# Substitutions in a nanobody designed against aryl-sulfate sulfotransferase

The target was an aryl-sulfate sulfotransferase from Pseudomonadota, possibly a single domain of it.

Target sequence: MKKLSVLIANRHATSISLEDEFIDALKKISKALQKSVNDIVTEIDSKREKENLSSAVRVYILKEIEKHSYSKQ

Starting nanobody, numbered sequentially along the chain: QVQLQESGGGLVQAGGSLTLSCAVSGLTFSNYAMGWFRQAPGKEREFVAAIDDSGGITYYTDSVKGRFTISRDNAKNTVFLQMNSLKPEDTAVYYCAADILFFDDEDYTGDNVDYWGQGTQVTVSS

The two are predicted to dock like this:
Amino acid sequence: MKKLSVLIANRHATSISLEDEFIDALKKISKALQKSVNDIVTEIDSKREKENLSSAVRVYILKEIEKHSYSKQ
Amino acid sequence: QVQLQESGGGLVQAGGSLTLSCAVSGLTFSNYAMGWFRQAPGKEREFVAAIDDSGGITYYTDSVKGRFTISRDNAKNTVFLQMNSLKPEDTAVYYCAADILFFDDEDYTGDNVDYWGQGTQVTVSS
Repeated sequence: MKKLSVLIANRHATSISLEDEFIDALKKISKALQKSVNDIVTEIDSKREKENLSSAVRVYILKEIEKHSYSKQ
Repeated sequence: QVQLQESGGGLVQAGGSLTLSCAVSGLTFSNYAMGWFRQAPGKEREFVAAIDDSGGITYYTDSVKGRFTISRDNAKNTVFLQMNSLKPEDTAVYYCAADILFFDDEDYTGDNVDYWGQGTQVTVSS
């Protein structure tokens, strides 16, 4: 479990905690999309409903991985 | 083909100042957090300072707070370390580091760093 510091919408510093597997996946997604992690998390924050931010990020990562795995079939 | 090239190291007297620069090529610099680590002879590499991709958040190891300032210029693909009030214990090889992730200051270890520079020697004489 590691903490990331993120700047939401260039205004609000906050932290998210992710397991190492999600840390590794987030790196790959950020590089593949050519988007900064701050931008990715800002978008996730704007769309989430009731879940805490770390949970929303984990769900986002899962969906990104599933989308690419299934789209190659 | 990602390259991180440090410059600005040298010999300086205690109490003096140096500015380190790190020029970065081969990546989208504005997406990466940047950091400085240092390694003194006989010691393990240690975290010095980090700055997020936007420049809005910075962290420093306790021993350099108030003396060192990390900054970045995304138009020039360059990160800087302004070192003031230098002490002999600041003597080390200083390494530039790039990471797509930006960690809280308690979690900086260098294990997840994406790219390392070659290092530049800083020597502080008494």

All structures and binding outcomes here were computed, and no measured affinities support them.

Trial 1. The modeled complex suggested that D to N at position 104, in CDR3, loosened binding relative to the reference (the best design so far, here the starting one). D104 had paired its backbone with the target's strand residue K3 and hydrogen-bonded to S5 and S15. N104 still lay against K3 and bonded to S5, but lost the backbone pairing and the S15 bond. A negative charge may help seat the loop beside this lysine-bearing strand.

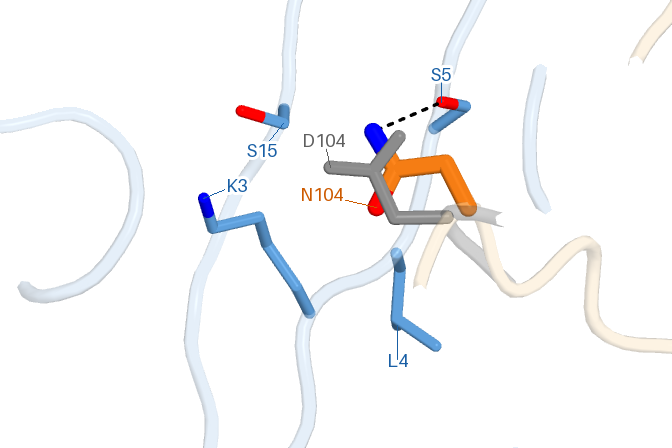
D to N at position 104 near target K3, S5 and S15, with the old side chain gray, the new one orange and target residues blue. The close-ups each come from a single predicted structure, whose polar contacts are dashed; a bond that most other predictions lack is treated as absent in the text.

Trial 2. D to N at position 99, N to Q at 112 and D to T at 114, all in CDR3, likely made the nanobody a much looser binder than the reference. D99 had formed a salt bridge with the target's helical K27, D114 had bridged K27 and K31, and the backbone of N112 had bonded to K27. The variant could not be placed reliably on the target. Removing the acids that faced these lysines was a plausible cause.

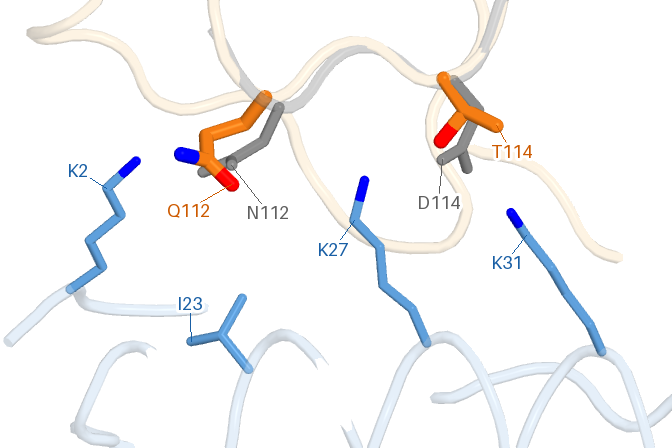
N to Q at position 112 and D to T at 114, overlaid on the earlier pose, with target K2, I23, K27 and K31.

Trial 3. Of the reference and a variant with S to G at position 54 and D to Y at 114, the better predicted binder was the reference, by far. S54, in CDR2, had only grazed target L7 and N10, whereas D114 had paired with the charges of K27 and K31. No dependable complex emerged. Loss of that pairing seemed the likelier cause, although glycine could also have made CDR2 more flexible.

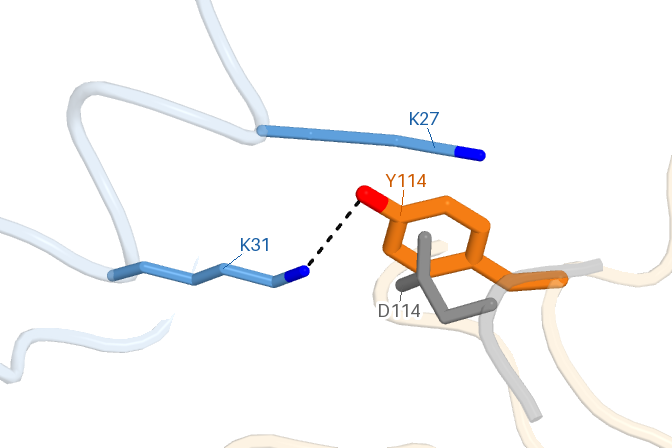
D to Y at position 114, with target K27 and K31.

Trial 4. Carrying I to S at position 100, D to Y at 104 and N to E at 112, the nanobody was probably a far weaker binder than the reference. I100 had rested against K27, S30 and K31 on the target helix, N112 had bonded to K27, and D104 had held the strand. The variant's placement was uncertain, so the effects of disturbing helix and strand contacts could not be separated.

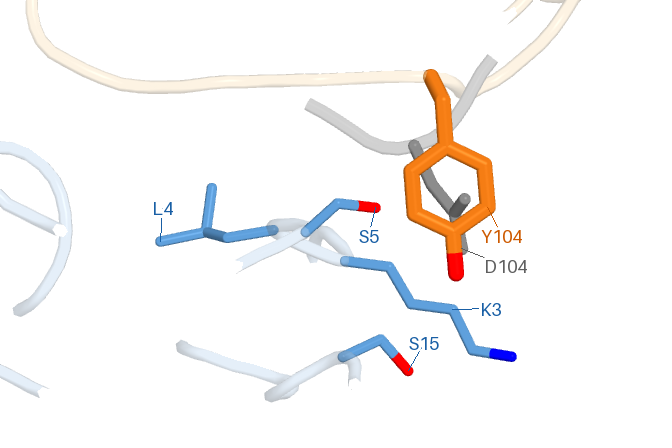
D to Y at position 104, with target K3, L4, S5 and S15.

Trial 5. As for D to R at position 53, D to N at 99 and I to R at 100, the nanobody ended up with far worse predicted binding. D53, in CDR2, had hydrogen-bonded to target S36 and N38, while D99 and I100 had engaged K27. Again no reliable binding geometry was found. Trading acids for added positive charge probably suited this lysine-rich surface poorly.

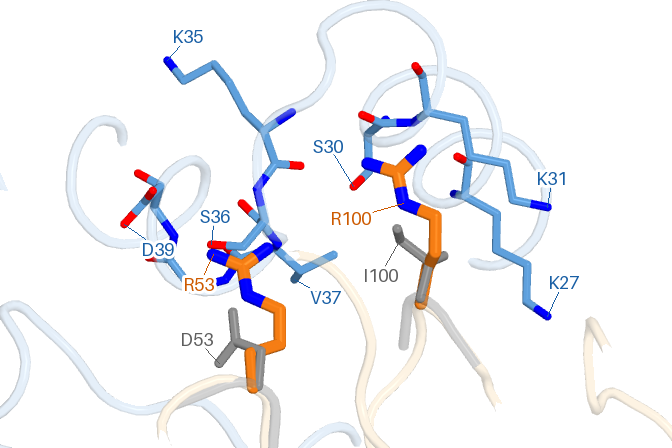
I to R at position 100 and D to R at 53, overlaid on the earlier pose, with target K27, K31, S36 and N38.

Trial 6. The modeled complex suggested that G to L at position 56, Y to S at 59 and F to T at 102 together loosened binding. L56 gained packing against target L7, but S59 gave up the tyrosine's hydrogen bond and packing at S5. T102 only brushed the strand where F102 had paired with the S5 backbone, and the binder's F103 lost its hold on K2 and L4. Removing the aromatic rings around S5 apparently outweighed the new contact.

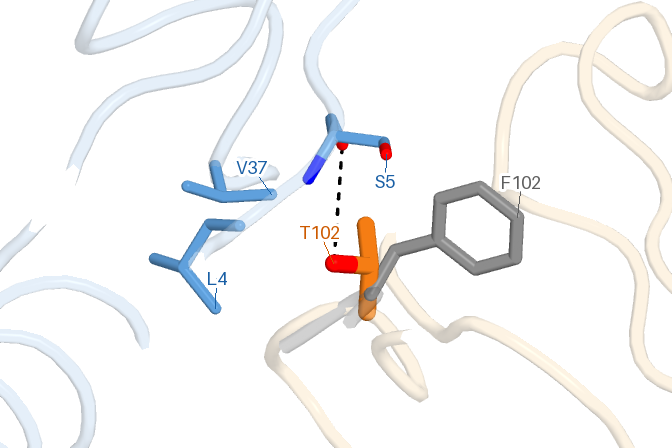
F to T at position 102, with target L4, S5 and V37.

Trial 7. L to V at position 101, in CDR3, likely made the nanobody a tighter binder, and the variant became the reference. L101 had reached target L4, I23, L26, K27 and V37. V101 retained only L4 and K27, while the binder's D107 gained packing against K2. The narrower contact did not itself explain the gain, but a compact hydrophobic side chain may have let the loop settle more comfortably.

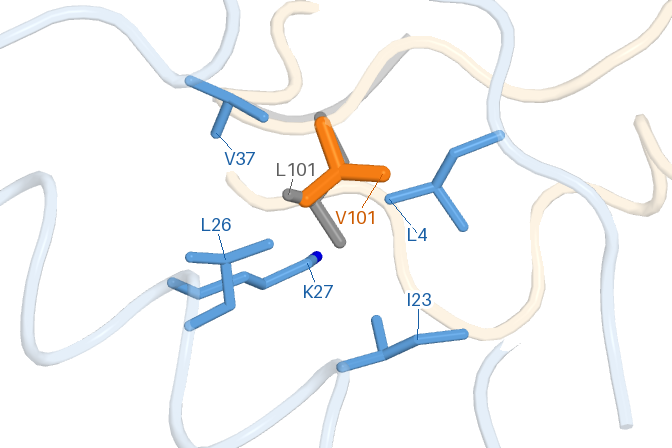
L to V at position 101, with target L4, I23, L26, K27 and V37.

Trial 8. Between the reference and a variant with I to S at position 100, the model favored the reference as the better binder. Serine made only glancing contact where isoleucine had lain against target K27, S30 and K31, and the binder's D114 lost its salt bridge to K31. Lysine has a long hydrocarbon stem, which a small polar residue probably covered poorly.

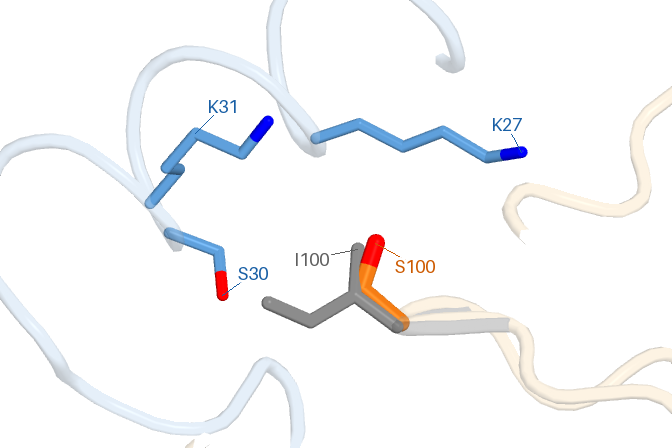
I to S at position 100, with target K27, S30 and K31.

Trial 9. With V to T at position 101, the nanobody was probably a weaker binder than the reference. Threonine touched target L4 and K27 just as valine had, so the contacts did not account for the difference. The two are nearly the same shape, which suggested a cost for placing a hydroxyl in nonpolar surroundings.

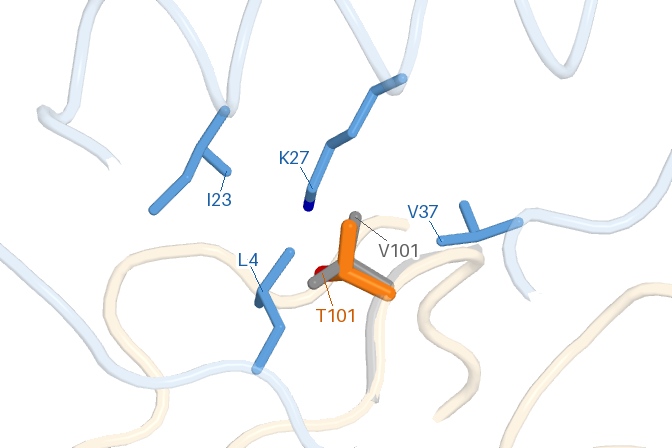
V to T at position 101, with target L4, I23, K27 and V37.

Trial 10. With S to R at position 54, I to P at 100 and D to E at 107, the nanobody ended up binding better in the prediction, and all three were carried forward. R54 formed a salt bridge with target D39. P100 kept nonpolar contact with K27, though not with S30 or K31, and the binder's D99 gained packing on K27. E107 preserved its predecessor's K2 contact and bond to the K3 backbone, and also packed against K3. Charge pairing, a stiffer loop and a longer acid could each have contributed.

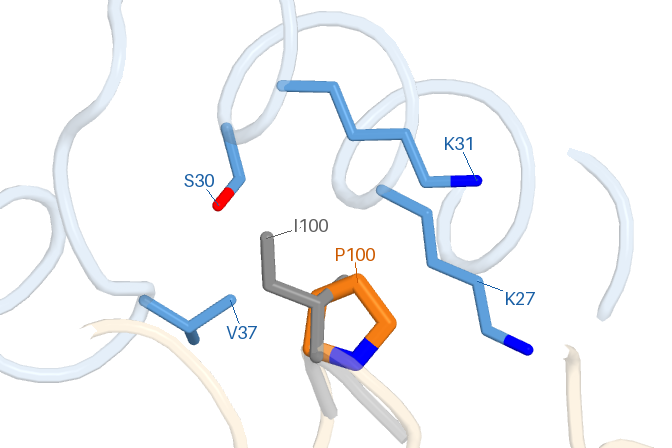
I to P at position 100, with target K27, S30, K31 and V37.

Trial 11. The modeled complex suggested that D to H at position 53 greatly loosened binding. Histidine lay against target S36 and N38 without the aspartate's hydrogen bonds. Farther away, the binder's D99 lost its packing on K27 and E107 its bond to the K3 backbone. These distant losses suggested that the rigid ring shifted the nanobody on the target.

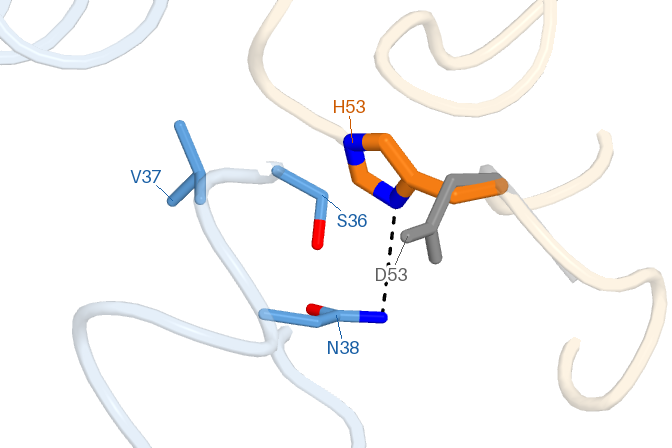
D to H at position 53, with target S36, V37 and N38.

Trial 12. V to Q at position 101 with E to D at 107 likely made the nanobody a far looser binder. Q101 kept target L4 and bonded to the S5 backbone but left K27, while D107 made no lasting contact. The binder's F102 and E104-equivalent aspartate, D104, both lost their backbone pairing with the strand. A polar residue at 101 may have disrupted that pairing, although the shorter acid could have shared responsibility.

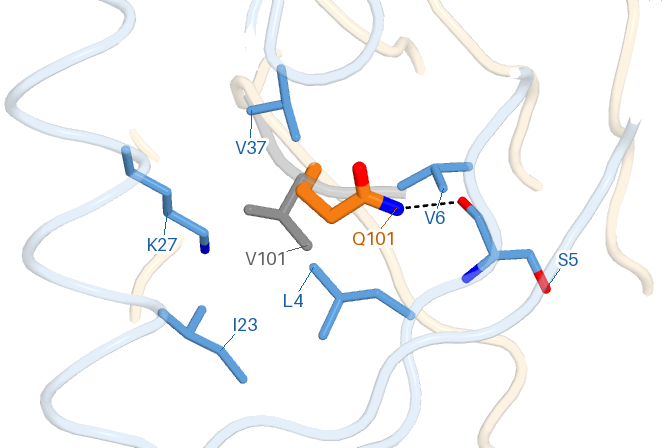
V to Q at position 101, with target L4, S5, I23 and K27.

Trial 13. Of the reference and a variant with S to R at position 30, in CDR1, neither was clearly the better predicted binder. Both side chains only skimmed the target's loop residue S36, consistent with a peripheral position. The serine was retained.

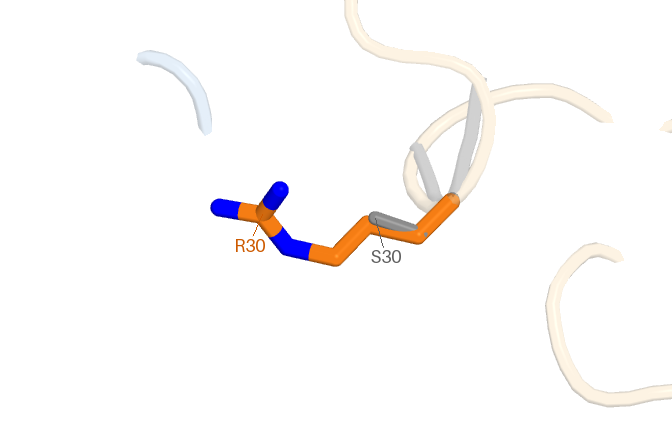
S to R at position 30, with no target residue near enough to be drawn.

Trial 14. Carrying D to S at position 53, F to W at 103 and D to Y at 114, the nanobody was probably much weaker in binding than the reference. S53 bonded to target N38 but no longer to S36. W103 kept K2 but lost the phenylalanine's packing on L4 and I23, perhaps because it was too large. Y114 merely rested on K27 where aspartate had bridged K27 and K31. The binder's Y59 contacts and F102 backbone pairing at S5 also vanished, and a new bond from Y115 to K31 evidently did not compensate.

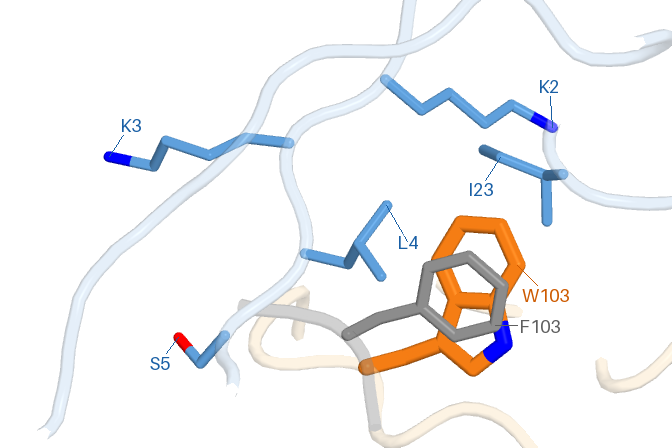
F to W at position 103, with target K2, L4 and I23.

Trial 15. As for N to Y at position 31, D to E at 53 and Y to H at 59, predicted binding ended up far worse. In CDR1, Y31 held target Q34 but lost the asparagine's contacts with K35 and S36. E53 preserved the bonds to S36 and N38, whereas H59 no longer engaged S5. The binder's E107 also came away from K2 and K3, so a weakened grip on the strand may have mattered most.

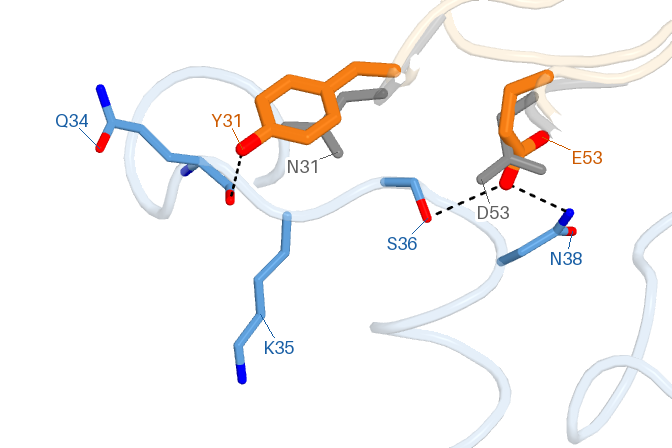
N to Y at position 31 and D to E at 53, with target Q34, K35, S36 and N38.

Trial 16. The modeled complex suggested that F to R at position 102 sharply loosened binding. Arginine still touched target S5 and bonded to its backbone, but the backbone-to-backbone pairing was gone, as were that of the binder's D104 with K3 and the Y59 contacts with S5. Phenylalanine probably supported the alignment of CDR3 along the strand in a way that a flexible, charged side chain could not.

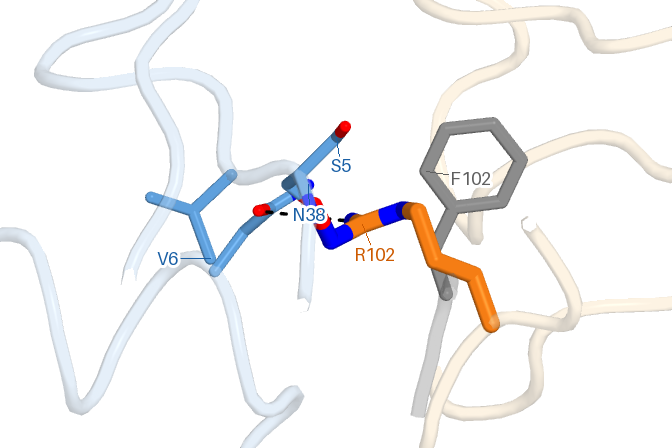
F to R at position 102, with target S5, V6 and N38.

Trial 17. D to L at position 53 with D to E at 104 likely made the nanobody a tighter binder, and both entered the reference. L53 gave up the hydrogen bonds to target S36 and N38, and the binder's N31 lost much of its hold on the Q34 to S36 loop, while R54 gained packing on N10. E104 kept the negative charge, the K3 backbone pairing and the S15 bond, without the bond to S5. The contacts did not readily explain the gain, but they implied that the bonds from position 53 were dispensable in this setting.

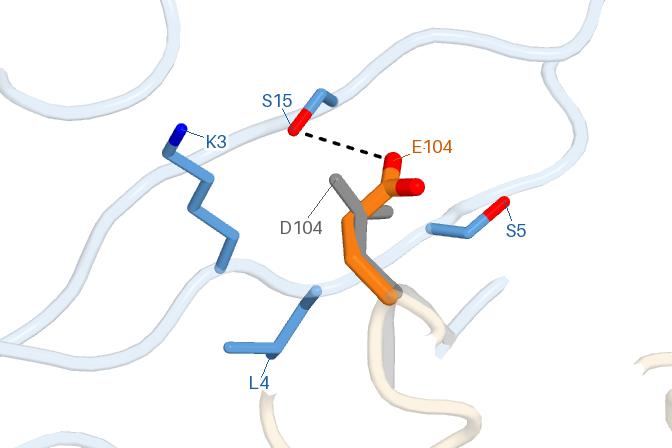
D to E at position 104, with target K3, L4, S5 and S15.

Trial 18. Between the reference and a variant with E to D at positions 104 and 107 and T to S at 109, the reference was by far the better predicted binder. D104 reproduced the glutamate's contacts, and neither residue at 109 engaged the target. D107, however, lost its hold on target K2 and K3, and the binder's D99 lost packing on K27. The shorter reach at 107 was a plausible cause, though it was not isolated, and aspartate had made contact there in earlier designs.

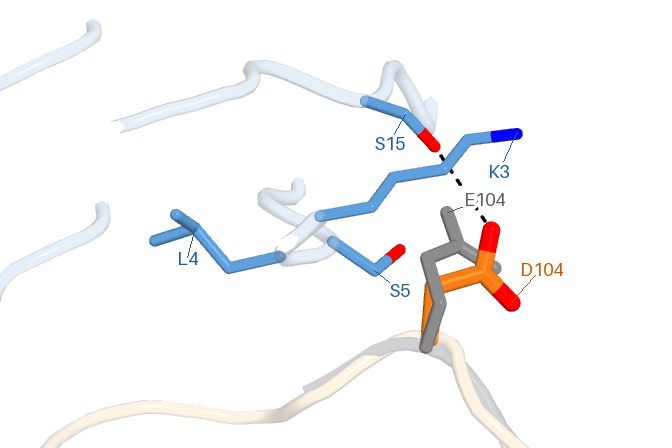
E to D at position 104, with target K3, L4, S5 and S15.

The best design overall came from trial 17 and was predicted to bind far better than the starting nanobody, with a confidently modeled interface. It carried L53, R54, P100, V101, E104 and E107.

Final sequence: QVQLQESGGGLVQAGGSLTLSCAVSGLTFSNYAMGWFRQAPGKEREFVAAIDLRGGITYYTDSVKGRFTISRDNAKNTVFLQMNSLKPEDTAVYYCAADPVFFEDEEYTGDNVDYWGQGTQVTVSS

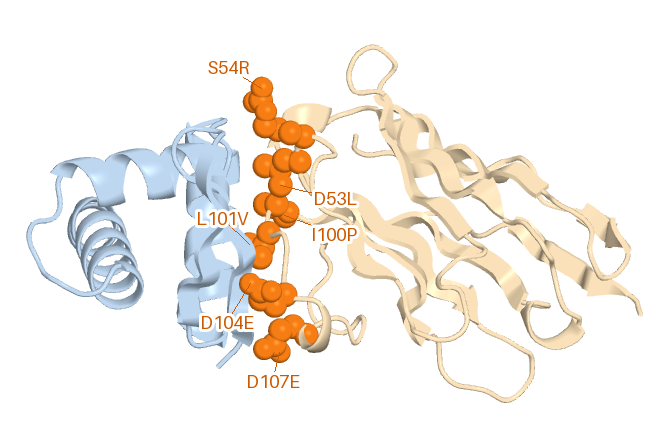
The final complex, with the target pale blue, the binder pale orange and side chains that differ from the start as orange spheres.

The predictions favored a binder whose CDR3 spanned the target's N-terminal strand and its lysine-bearing helix. Along the strand, they favored F102 and an acid at 104 pairing backbones with target S5 and K3, F103 covering K2, L4 and I23, and glutamates at 106 and 107 beside K3. At the helix, they favored D99 and D114 facing target K27 and K31, a nonpolar residue such as proline at 100, and compact, hydrophobic valine at 101 against L4 and K27. CDR1 and CDR2 contributed lighter contacts, with R54 finally resting on target N10 rather than bridging D39.

The predictions disfavored polar residues at 100 and 101, arginine at 102, histidine at 53 and loss of the charge at 104. Replacing D99, D114, Y59 or F103 also fared poorly, though only in combination with other substitutions. Overall, preserved strand pairing and acids near the target's lysines appeared to matter more than a larger contact surface.